# Editing an antibody Fv against TsaE

The target is TsaE from Gammaproteobacteria, a protein involved in making the tRNA modification threonylcarbamoyladenosine.

Target sequence: MSEPEAFHTTTEAETLALGKKLAARLSDGGIVYLSGDLGVGKTTLVRGLLRALGFAGRVKSPSYGLIESYEVDGLAVHHLDLYRLGHGEEIAYLGLEDLIDEGTLLLIEWPERGEGWLPTADWLIHIDDHAGEGQRRIRLEANARSD

The site is mostly loops, with adjoining helices and strands. It combines acidic residues (Asp28, Glu97, Glu102, Asp122), a basic Arg25 and hydrophobic surface around Ile100, Trp117 and Pro119.

Starting Fv: VH: DVQLQESGPSLVKPSQTLSLTCSVTGDSISSKQWSWIRKFPGNRLEYMGYVFKDGITVYNPSLKSRISITRDTSKNQYYLDLNSVTTEDTATYYCANLRRHYWGQGTLVTVSA VL: DIVLTQSPATLSVTPGNSVSLSCRASQSVNGFLHWYQQKSHESPRLLIKYASTRLSGIPSRFRGRGRGTRFRLSINSVETEDFGMYFCQQDFERPPTFGGGTKLEIK

In silico complex, binder last:
């Protein structure tokens, strides 16, 4: 059984730096669910991860387009933000199976909006401000659930 | 090029632990995730479990109390232990990386008194 | 677990003819369905990933299609090298599961 690894950050810079730690785990690809309330730092963590993987360009939020895609040294990275998803079945029209390859990293914010329509994640990240204003608790776990 | 090679006993007695080794060449096992898959007589395939890059494991629930997947990064090997075997565990065992489509050659393990 | 049911269990064909193999899932796997070939004494070989995408080096006579619960692998103008076992596999939900296989044999 895996035990969740927990991190605490107090600044945006610290959240960016956490993305670097995750890069080593995710450089071979996989599916990551990022959960947490609006504004807790999910996109900042994604920016840090992309930088650590070697992406040098501007990292954009996929707000209205749902997906922003990047390529870094043969790793395709698709950043999804499902916050504005109307219905889960809209995911079928995103064509995720057309995007995923052996060198694909799929980063999904607000995965609960797509419940029933998303493939099982390899990694689960939850961010909350449980430690008070300005502080974040980030819990990282390999998805060890078999269901 | 990445190559996977299974090794271990071909015969195991009931109630014993089945132990197999996968030797990996052409890549570091700490850079990828690795799995065990078995094929029963009659061609039924079963995913057994994975070990991730950081050593965390995910097992098929049908095996959860009997299976252990471990690794030794200094030897570039990962291992399968399956406890308390019965004749129903007779199968060809493969080491694999399903994401990269690597498969070993497979090794037949017979469980018999 | 998601059960994959393949049919027929055995398919006898004369080289040059075309065949279609079926895989049915017990619940939707969307497009997360893959096709393997396995010849005697060999490891499984992935042919089609994500329902319809051929891997590099796989002949164009192999074509996959389907979504949800029903999938097909077509082989146009079967060649003698195509005989063997064919398995579908899903990785939409854990654990990944495999179909029972279809044996393609010479008529």
């Amino acid at each position: 059984m895996s035990e969740p690894e927990a991190f605490h950050t107090t600044t945006e810079a610290e959240t960016l730096a956490l993305g670097k730690k995750l890069a080593a785990r995710l450089s071979d690809g996989g599916i990551v669910y990022l959960s947490g309330d609006l504004g807790v730092g999910k996109t900042t963590l994604v920016r840090g991860l992309l930088r650590a993987l070697g992406f040098a360009g501007r990292v954009k939020s996929p707000s209205y387009g749902l997906i922003e895609s990047y390529e870094v040294d043969g790793l395709a990275v698709h950043h999804l933000d499902l916050y504005r998803l109307g219905h889960g079945e809209e995911i079928a029209y995103l064509g995720l199976e057309d995007l995923i390859d052996e060198g694909t990293l799929l980063l999904i914010e607000w995965p609960e909006r797509g419940e029933g329509w998303l493939p099982t994640a390899d990694w689960l990240i939850h961010i909350d401000d449980h430690a008070g204003e300005g502080q974040r608790r980030i819990r990282l776990e390999a998805n060890a659930r078999s269901d | 090029d990445v190559q996977l090679q299974e090794s271990g006993p071909s015969l195991v007695k009931p109630s014993q632990t089945l132990s197999l080794t996968c030797s990996v060449t052409g890549d570091s096992i700490s850079s990828k995730q690795w799995s065990w898959i078995r094929k029963f007589p009659g061609n039924r395939l079963e995913y057994m479990g994975y070990v991730f890059k950081d050593g965390i494991t995910v097992y098929n629930p049908s095996l959860k109390s009997r299976i252990s997947i471990t690794r030794d990064t200094s030897k570039n090997q990962y291992y399968l232990d399956l406890n308390s075997v019965t004749t129903e565990d007779t199968a060809t065992y493969y080491c694999a990386n399903l994401r990269r489509h690597y498969w070993g050659q497979g090794t037949l393990v017979t469980v018999s008194a | 677990d998601i059960v994959l049911t393949q049919s027929p269990a055995t398919l006898s064909v004369t080289p040059g003819n075309s065949v279609s193999l079926s895989c049915r899932a017990s619940q939707s796997v969307n497009g997360f369905l893959h096709w393997y070939q396995q010849k005697s004494h060999e490891s499984p070989r992935l042919l089609i990933k994500y329902a319809s995408t051929r891997l590099s080096g796989i002949p164009s006579r192999f074509r996959g299609r389907g979504r949800g619960t029903r999938f097909r692998l077509s082989i146009n103008s079967v060649e003698t090298e195509d005989f063997g076992m064919y398995f579908c596999q899903q990785d939409f939900e854990r654990p990944p599961t495999f179909g029972g296989g279809t044996k393609l044999e010479i008529k």

Numbering runs sequentially along each chain, without an antibody numbering scheme. All structures and binding effects here are computed, not measured. Each round edits the incumbent, meaning the best design so far, and is compared with it.

## Round 1: light Tyr50Leu

Predicted affinity decreases with light Tyr50Leu. In CDR-L2, the tyrosine lies against target Glu97 and Ile100. The leucine variant cannot be placed reliably, but a broad ring plausibly covers this partly polar, partly greasy surface better than a branched side chain.

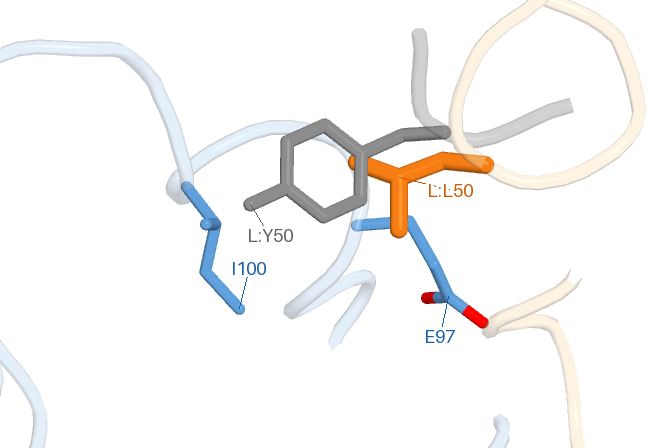
Light Tyr50Leu beside target Glu97 and Ile100, with the old side chain gray, the new one orange and target residues blue. Each close-up shows one of several predicted models, with close polar atoms joined by dashes; the text goes by what most predictions agree on, which may be fewer bonds.

## Round 2: heavy Val58Phe

Heavy Val58Phe sharply reduces predicted binding. The CDR-H2 valine rests on target Ala144, and the variant has no dependable pose. A phenyl ring may be too bulky so close to the target's loop.

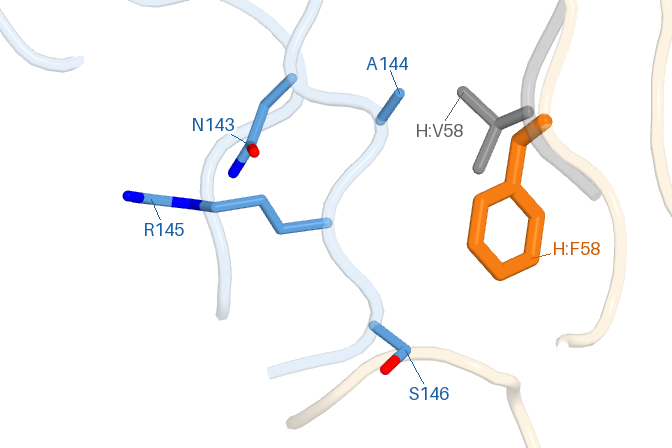
Heavy Val58Phe with target Asn143, Ala144, Arg145 and Ser146.

## Round 3: light Pro95His

With light Pro95His, predicted affinity decreases steeply. The proline only grazes target Ser146, and the variant's placement is uncertain, so contacts don't explain the loss. Proline restricts the backbone and may hold CDR-L3 in shape.

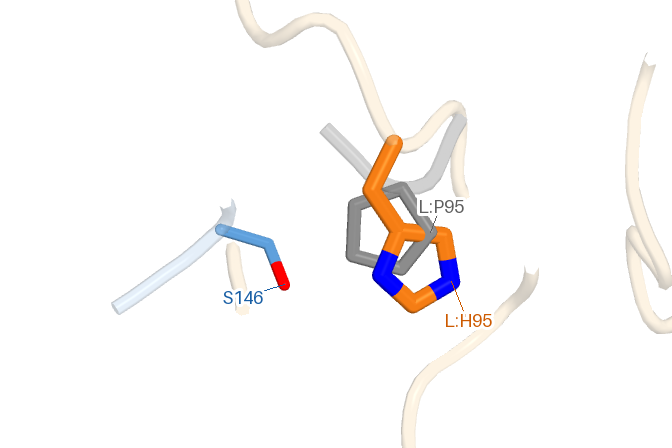
Light Pro95His near target Ser146.

## Round 4: light Phe92Ser

Predicted binding is greatly reduced by light Phe92Ser. This CDR-L3 phenylalanine covers target Trp117, Leu118 and Pro119, while its backbone hydrogen-bonds to Thr120. No trustworthy pose emerges with serine, which could in principle keep the backbone bonding but offers little to cover a hydrophobic patch.

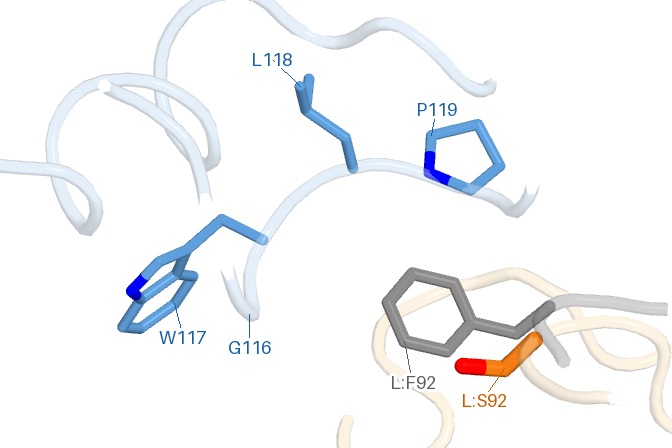
Light Phe92Ser, laid onto the earlier design's pose, with target Gly116, Trp117, Leu118 and Pro119.

## Round 5: heavy Arg99Tyr

Heavy Arg99Tyr brings a large decrease in predicted affinity. The CDR-H3 arginine forms a salt bridge with target Asp122. The variant's pose is unresolved, but a rigid, neutral ring probably suits this acidic area less well than a flexible cation.

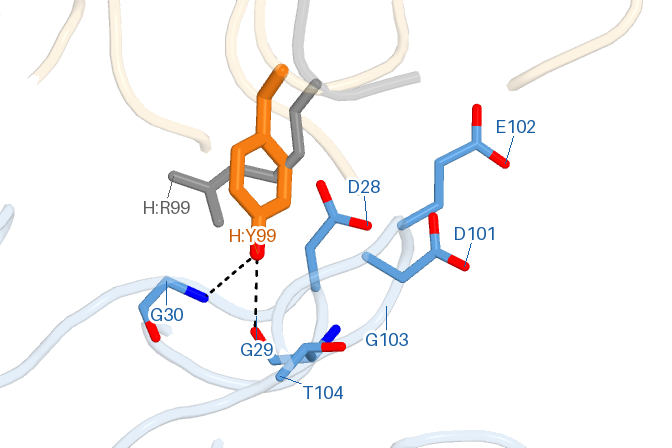
Heavy Arg99Tyr with target Asp28 to Gly30 and Asp101 to Thr104.

## Round 6: light Arg94Gly

For light Arg94Gly, predicted binding is reduced. From CDR-L3, the arginine touches target Thr120 and Asn143, pairs with Asp122 and hydrogen-bonds to the Asn143 backbone. Glycine has no side chain for any of this and may loosen the loop, though its pose is too uncertain to check.

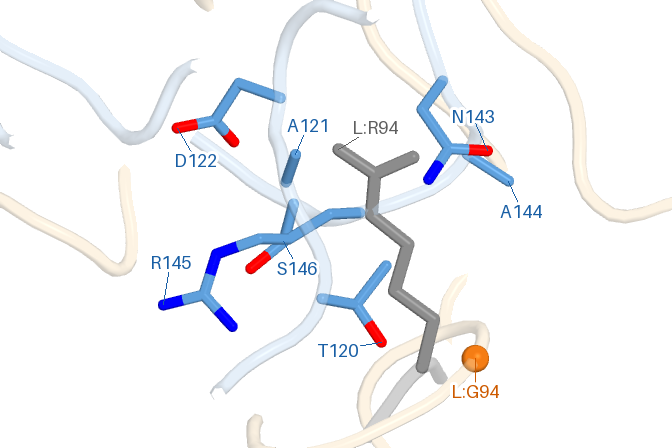
Light Arg94Gly with target Thr120 to Asp122 and Asn143 to Ser146.

## Round 7: heavy Asp54Glu

Heavy Asp54Glu leaves predicted binding essentially unchanged, and the incumbent stays. Either acid at this CDR-H2 position forms a salt bridge with target Arg25, although glutamate gives up the contact with Trp123.

Elsewhere, heavy Gln33 gains a hydrogen bond to target Asp122, while heavy Lys32 loses its salt bridge to target Asp28, and heavy Phe52 and Ile56 lose some packing. The preserved charge pair may explain the tolerance.

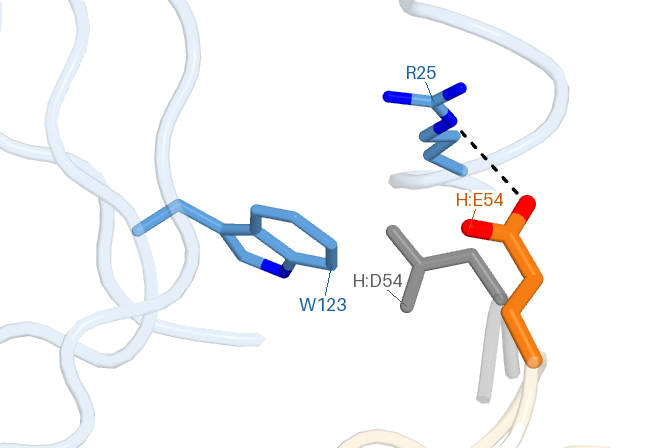
Heavy Asp54Glu with target Arg25 and Trp123.

## Round 8: heavy Ile56Asn

Predicted affinity decreases heavily with heavy Ile56Asn. The CDR-H2 isoleucine nestles against target Ser2 and Ala142. Asparagine yields no reliable pose, and the likely cost is putting a water-loving amide where nonpolar packing is needed.

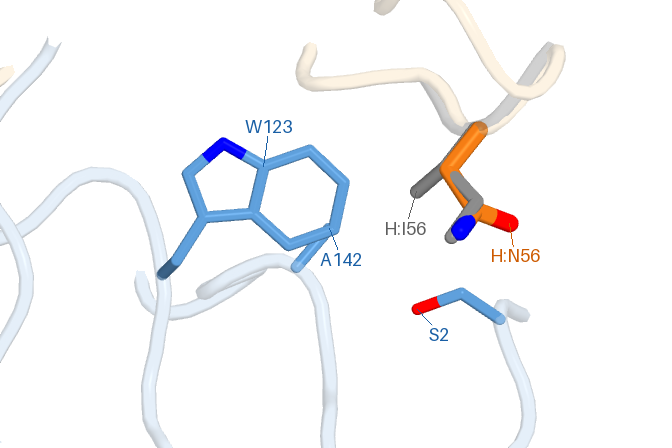
Heavy Ile56Asn with target Ser2, Trp123 and Ala142.

## Round 9: heavy Lys53Arg

Heavy Lys53Arg reduces predicted binding. The CDR-H2 lysine lies along target Arg25 and hydrogen-bonds to Ser27 and the Ala24 backbone. The variant cannot be positioned with confidence. Since charge is conserved, the wider guanidinium group may fit poorly where lysine's compact tip sits.

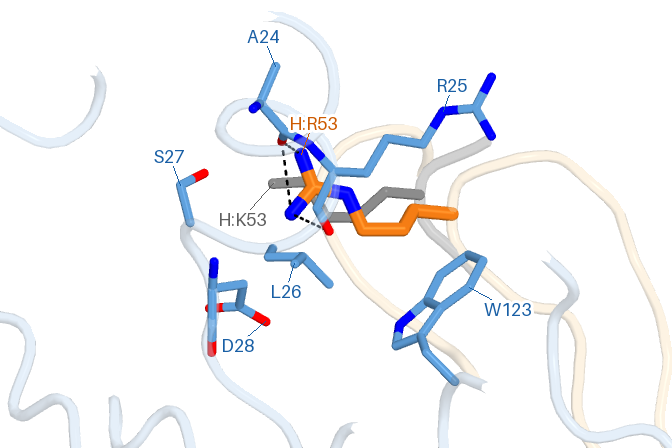
Heavy Lys53Arg with target Ala24 to Asp28 and Trp123.

## Round 10: light Asn30His

With light Asn30His, predicted affinity increases, and this design becomes the incumbent. In CDR-L1, asparagine hydrogen-bonds to the backbone of target Trp117. Histidine bonds to the Gly116 backbone instead and also leans against Trp117.

A ring that combines hydrogen bonding with packing seems to suit this loop. The gain comes even though heavy Lys32 loses its salt bridge with target Asp28.

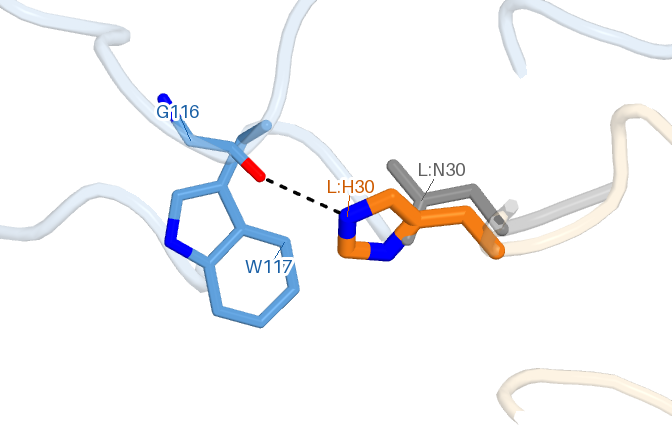
Light Asn30His with target Gly116 and Trp117.

## Round 11: heavy Phe52Tyr and light Gly31Ser

Together, heavy Phe52Tyr and light Gly31Ser greatly reduce predicted binding. In the incumbent, the CDR-H2 phenylalanine sits against target Asp122 and Ala142, and the CDR-L1 glycine just brushes target Glu97.

Each edit adds a hydroxyl group that might crowd its surroundings. Without a credible pose or separate variants, the loss cannot be assigned to either.

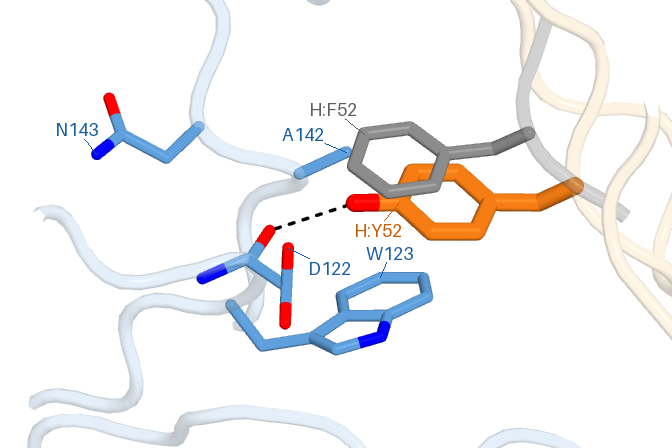
Heavy Phe52Tyr with target Asp122, Trp123, Ala142 and Asn143.

## Round 12: light Arg94Lys

Predicted binding is improved by light Arg94Lys, which is carried forward. In the current incumbent, arginine touches target Thr120, Asn143 and Ser146 and bonds to the Asn143 and Arg145 backbones, but no longer pairs with Asp122. Lysine keeps the Thr120 contact, gives up the others and restores that salt bridge.

CDR-H2 contacts also shift: heavy Lys53 gains a hydrogen bond to target Ser27, and heavy Ile56 trades target Ala142 for Trp123. Taken with the glycine result, this suggests light position 94 benefits from a cation well placed for target Asp122.

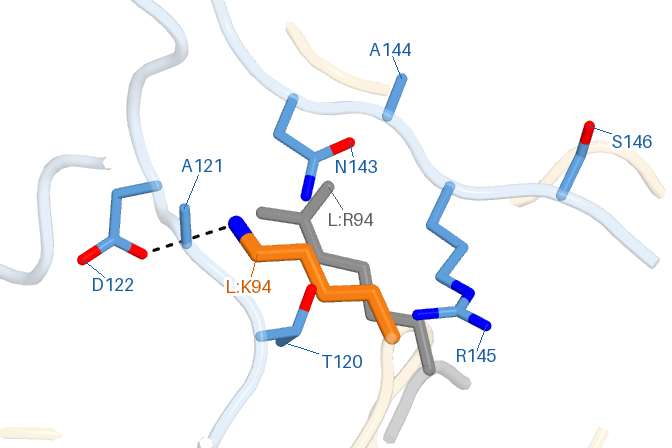
Light Arg94Lys with target Thr120 to Asp122 and Asn143 to Ser146.

## Round 13: heavy Asp54Glu and light His30Asn

Combining heavy Asp54Glu with light His30Asn causes a large decrease in predicted affinity. Glutamate keeps the packing and salt bridge with target Arg25. Asparagine returns to the target's Trp117 backbone, giving up histidine's packing and Gly116 bond. Heavy Lys53 also loses target Arg25 and Ser27, and heavy Arg100 loses its bond to the target's Asp28 backbone.

Rounds 7 and 10 make the reversion the likelier cause, but both use earlier backgrounds, so glutamate may contribute here.

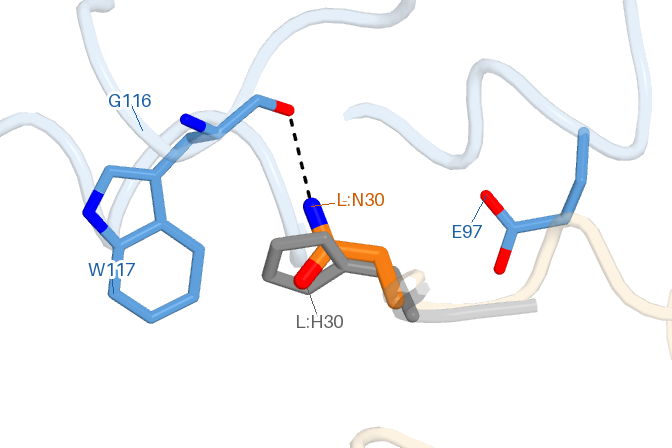
Light His30Asn with target Glu97, Gly116 and Trp117.

## Round 14: light Phe32Met

Light Phe32Met lowers predicted affinity substantially. This CDR-L1 ring spans target Glu97, Ile100 and Pro119. Methionine is also hydrophobic, but gives no convincing pose, suggesting that the flat, rigid shape matters too.

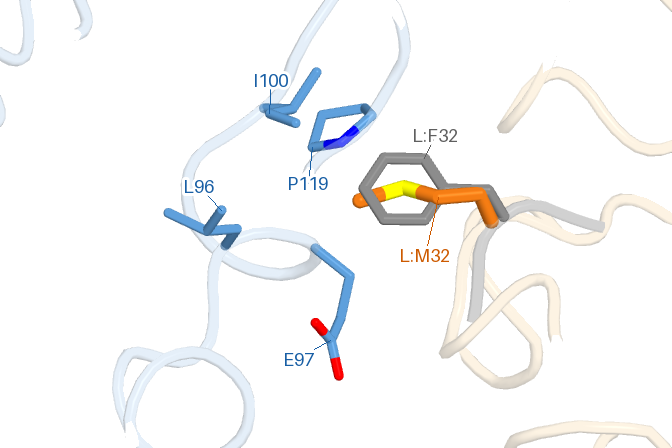
Light Phe32Met with target Leu96, Glu97, Ile100 and Pro119.

## Round 15: heavy Arg100Lys

With heavy Arg100Lys, predicted binding is reduced. The CDR-H3 arginine forms a salt bridge with target Asp28, hydrogen-bonds to the Asp28 and Glu102 backbones and rests against Glu102. Lysine retains only the Glu102 packing, and heavy Lys32 also loses touch with target Asp28. Arginine's spread of hydrogen-bond donors apparently bridges these residues in a way an amine cannot.

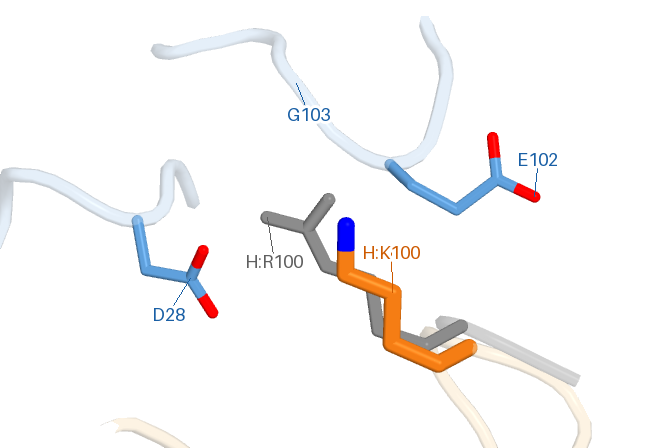
Heavy Arg100Lys with target Asp28, Glu102 and Gly103.

## Round 16: heavy Lys32Arg and Gln33Arg

Predicted affinity increases with heavy Lys32Arg and Gln33Arg, and both CDR-H1 edits are kept. Heavy Arg32 adds a salt bridge to lysine's contact with target Asp28. Where glutamine only skims Asp28, heavy Arg33 bonds to it through its own backbone, hydrogen-bonds to the target's Gly29 backbone and pairs with Asp122.

Heavy Arg99 gives up target Asp122 and shifts its backbone-directed bonding from Gly29 to Glu102 and Thr104, while heavy His101 loses its bond to target Glu102. Added positive charge plausibly suits this acidic region, but neither edit can be credited alone.

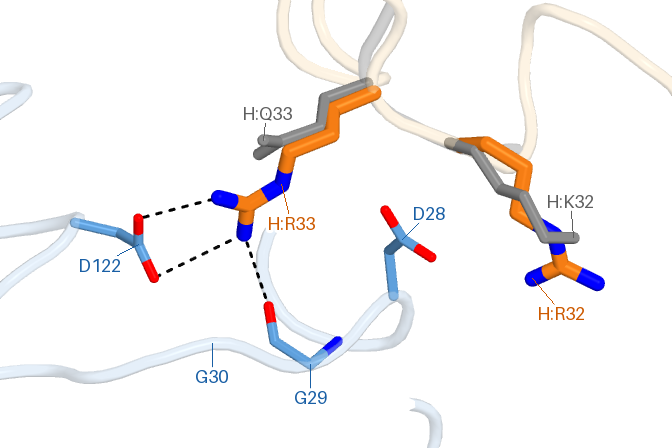
Heavy Gln33Arg and Lys32Arg with target Asp28, Gly29, Gly30 and Asp122.

## The resulting design

The best design overall comes from round 16 and carries heavy Lys32Arg and Gln33Arg with light Asn30His and Arg94Lys. Its predicted binding is greatly improved over the start, and its interface is modelled with confidence.

Final Fv: VH: DVQLQESGPSLVKPSQTLSLTCSVTGDSISSRRWSWIRKFPGNRLEYMGYVFKDGITVYNPSLKSRISITRDTSKNQYYLDLNSVTTEDTATYYCANLRRHYWGQGTLVTVSA VL: DIVLTQSPATLSVTPGNSVSLSCRASQSVHGFLHWYQQKSHESPRLLIKYASTRLSGIPSRFRGRGRGTRFRLSINSVETEDFGMYFCQQDFEKPPTFGGGTKLEIK

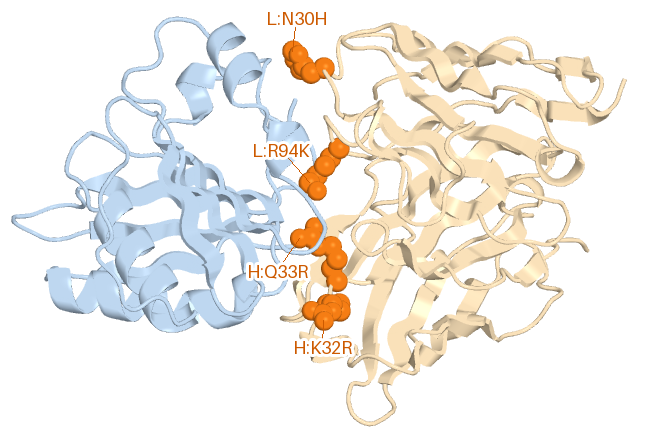
The whole final complex, with the target pale blue, the binder pale orange and side chains that differ from the start as orange spheres.

## What TsaE wants from a binder

The predictions favor positive charge around target Asp28, Glu102 and Asp122, supplied by arginines at heavy 32, 33, 99 and 100 and lysine at light 94. Arginine and lysine are not interchangeable: lysine does better at heavy 53 and light 94, arginine at heavy 100. Target Arg25 pairs with an acid at heavy 54, where glutamate shows no advantage over aspartate.

On the surface formed by target Glu97, Ile100 and Trp117 to Pro119, the models prefer rings: light His30, Phe32, Tyr50 and Phe92. They also favor nonpolar heavy Ile56, compact heavy Val58 and light Pro95.

The predictions argue against replacing those rings with smaller or more flexible side chains, removing the cation at heavy 99 or light 94, making heavy 56 polar, putting a bulky ring at heavy 58, or combining heavy Phe52Tyr with light Gly31Ser.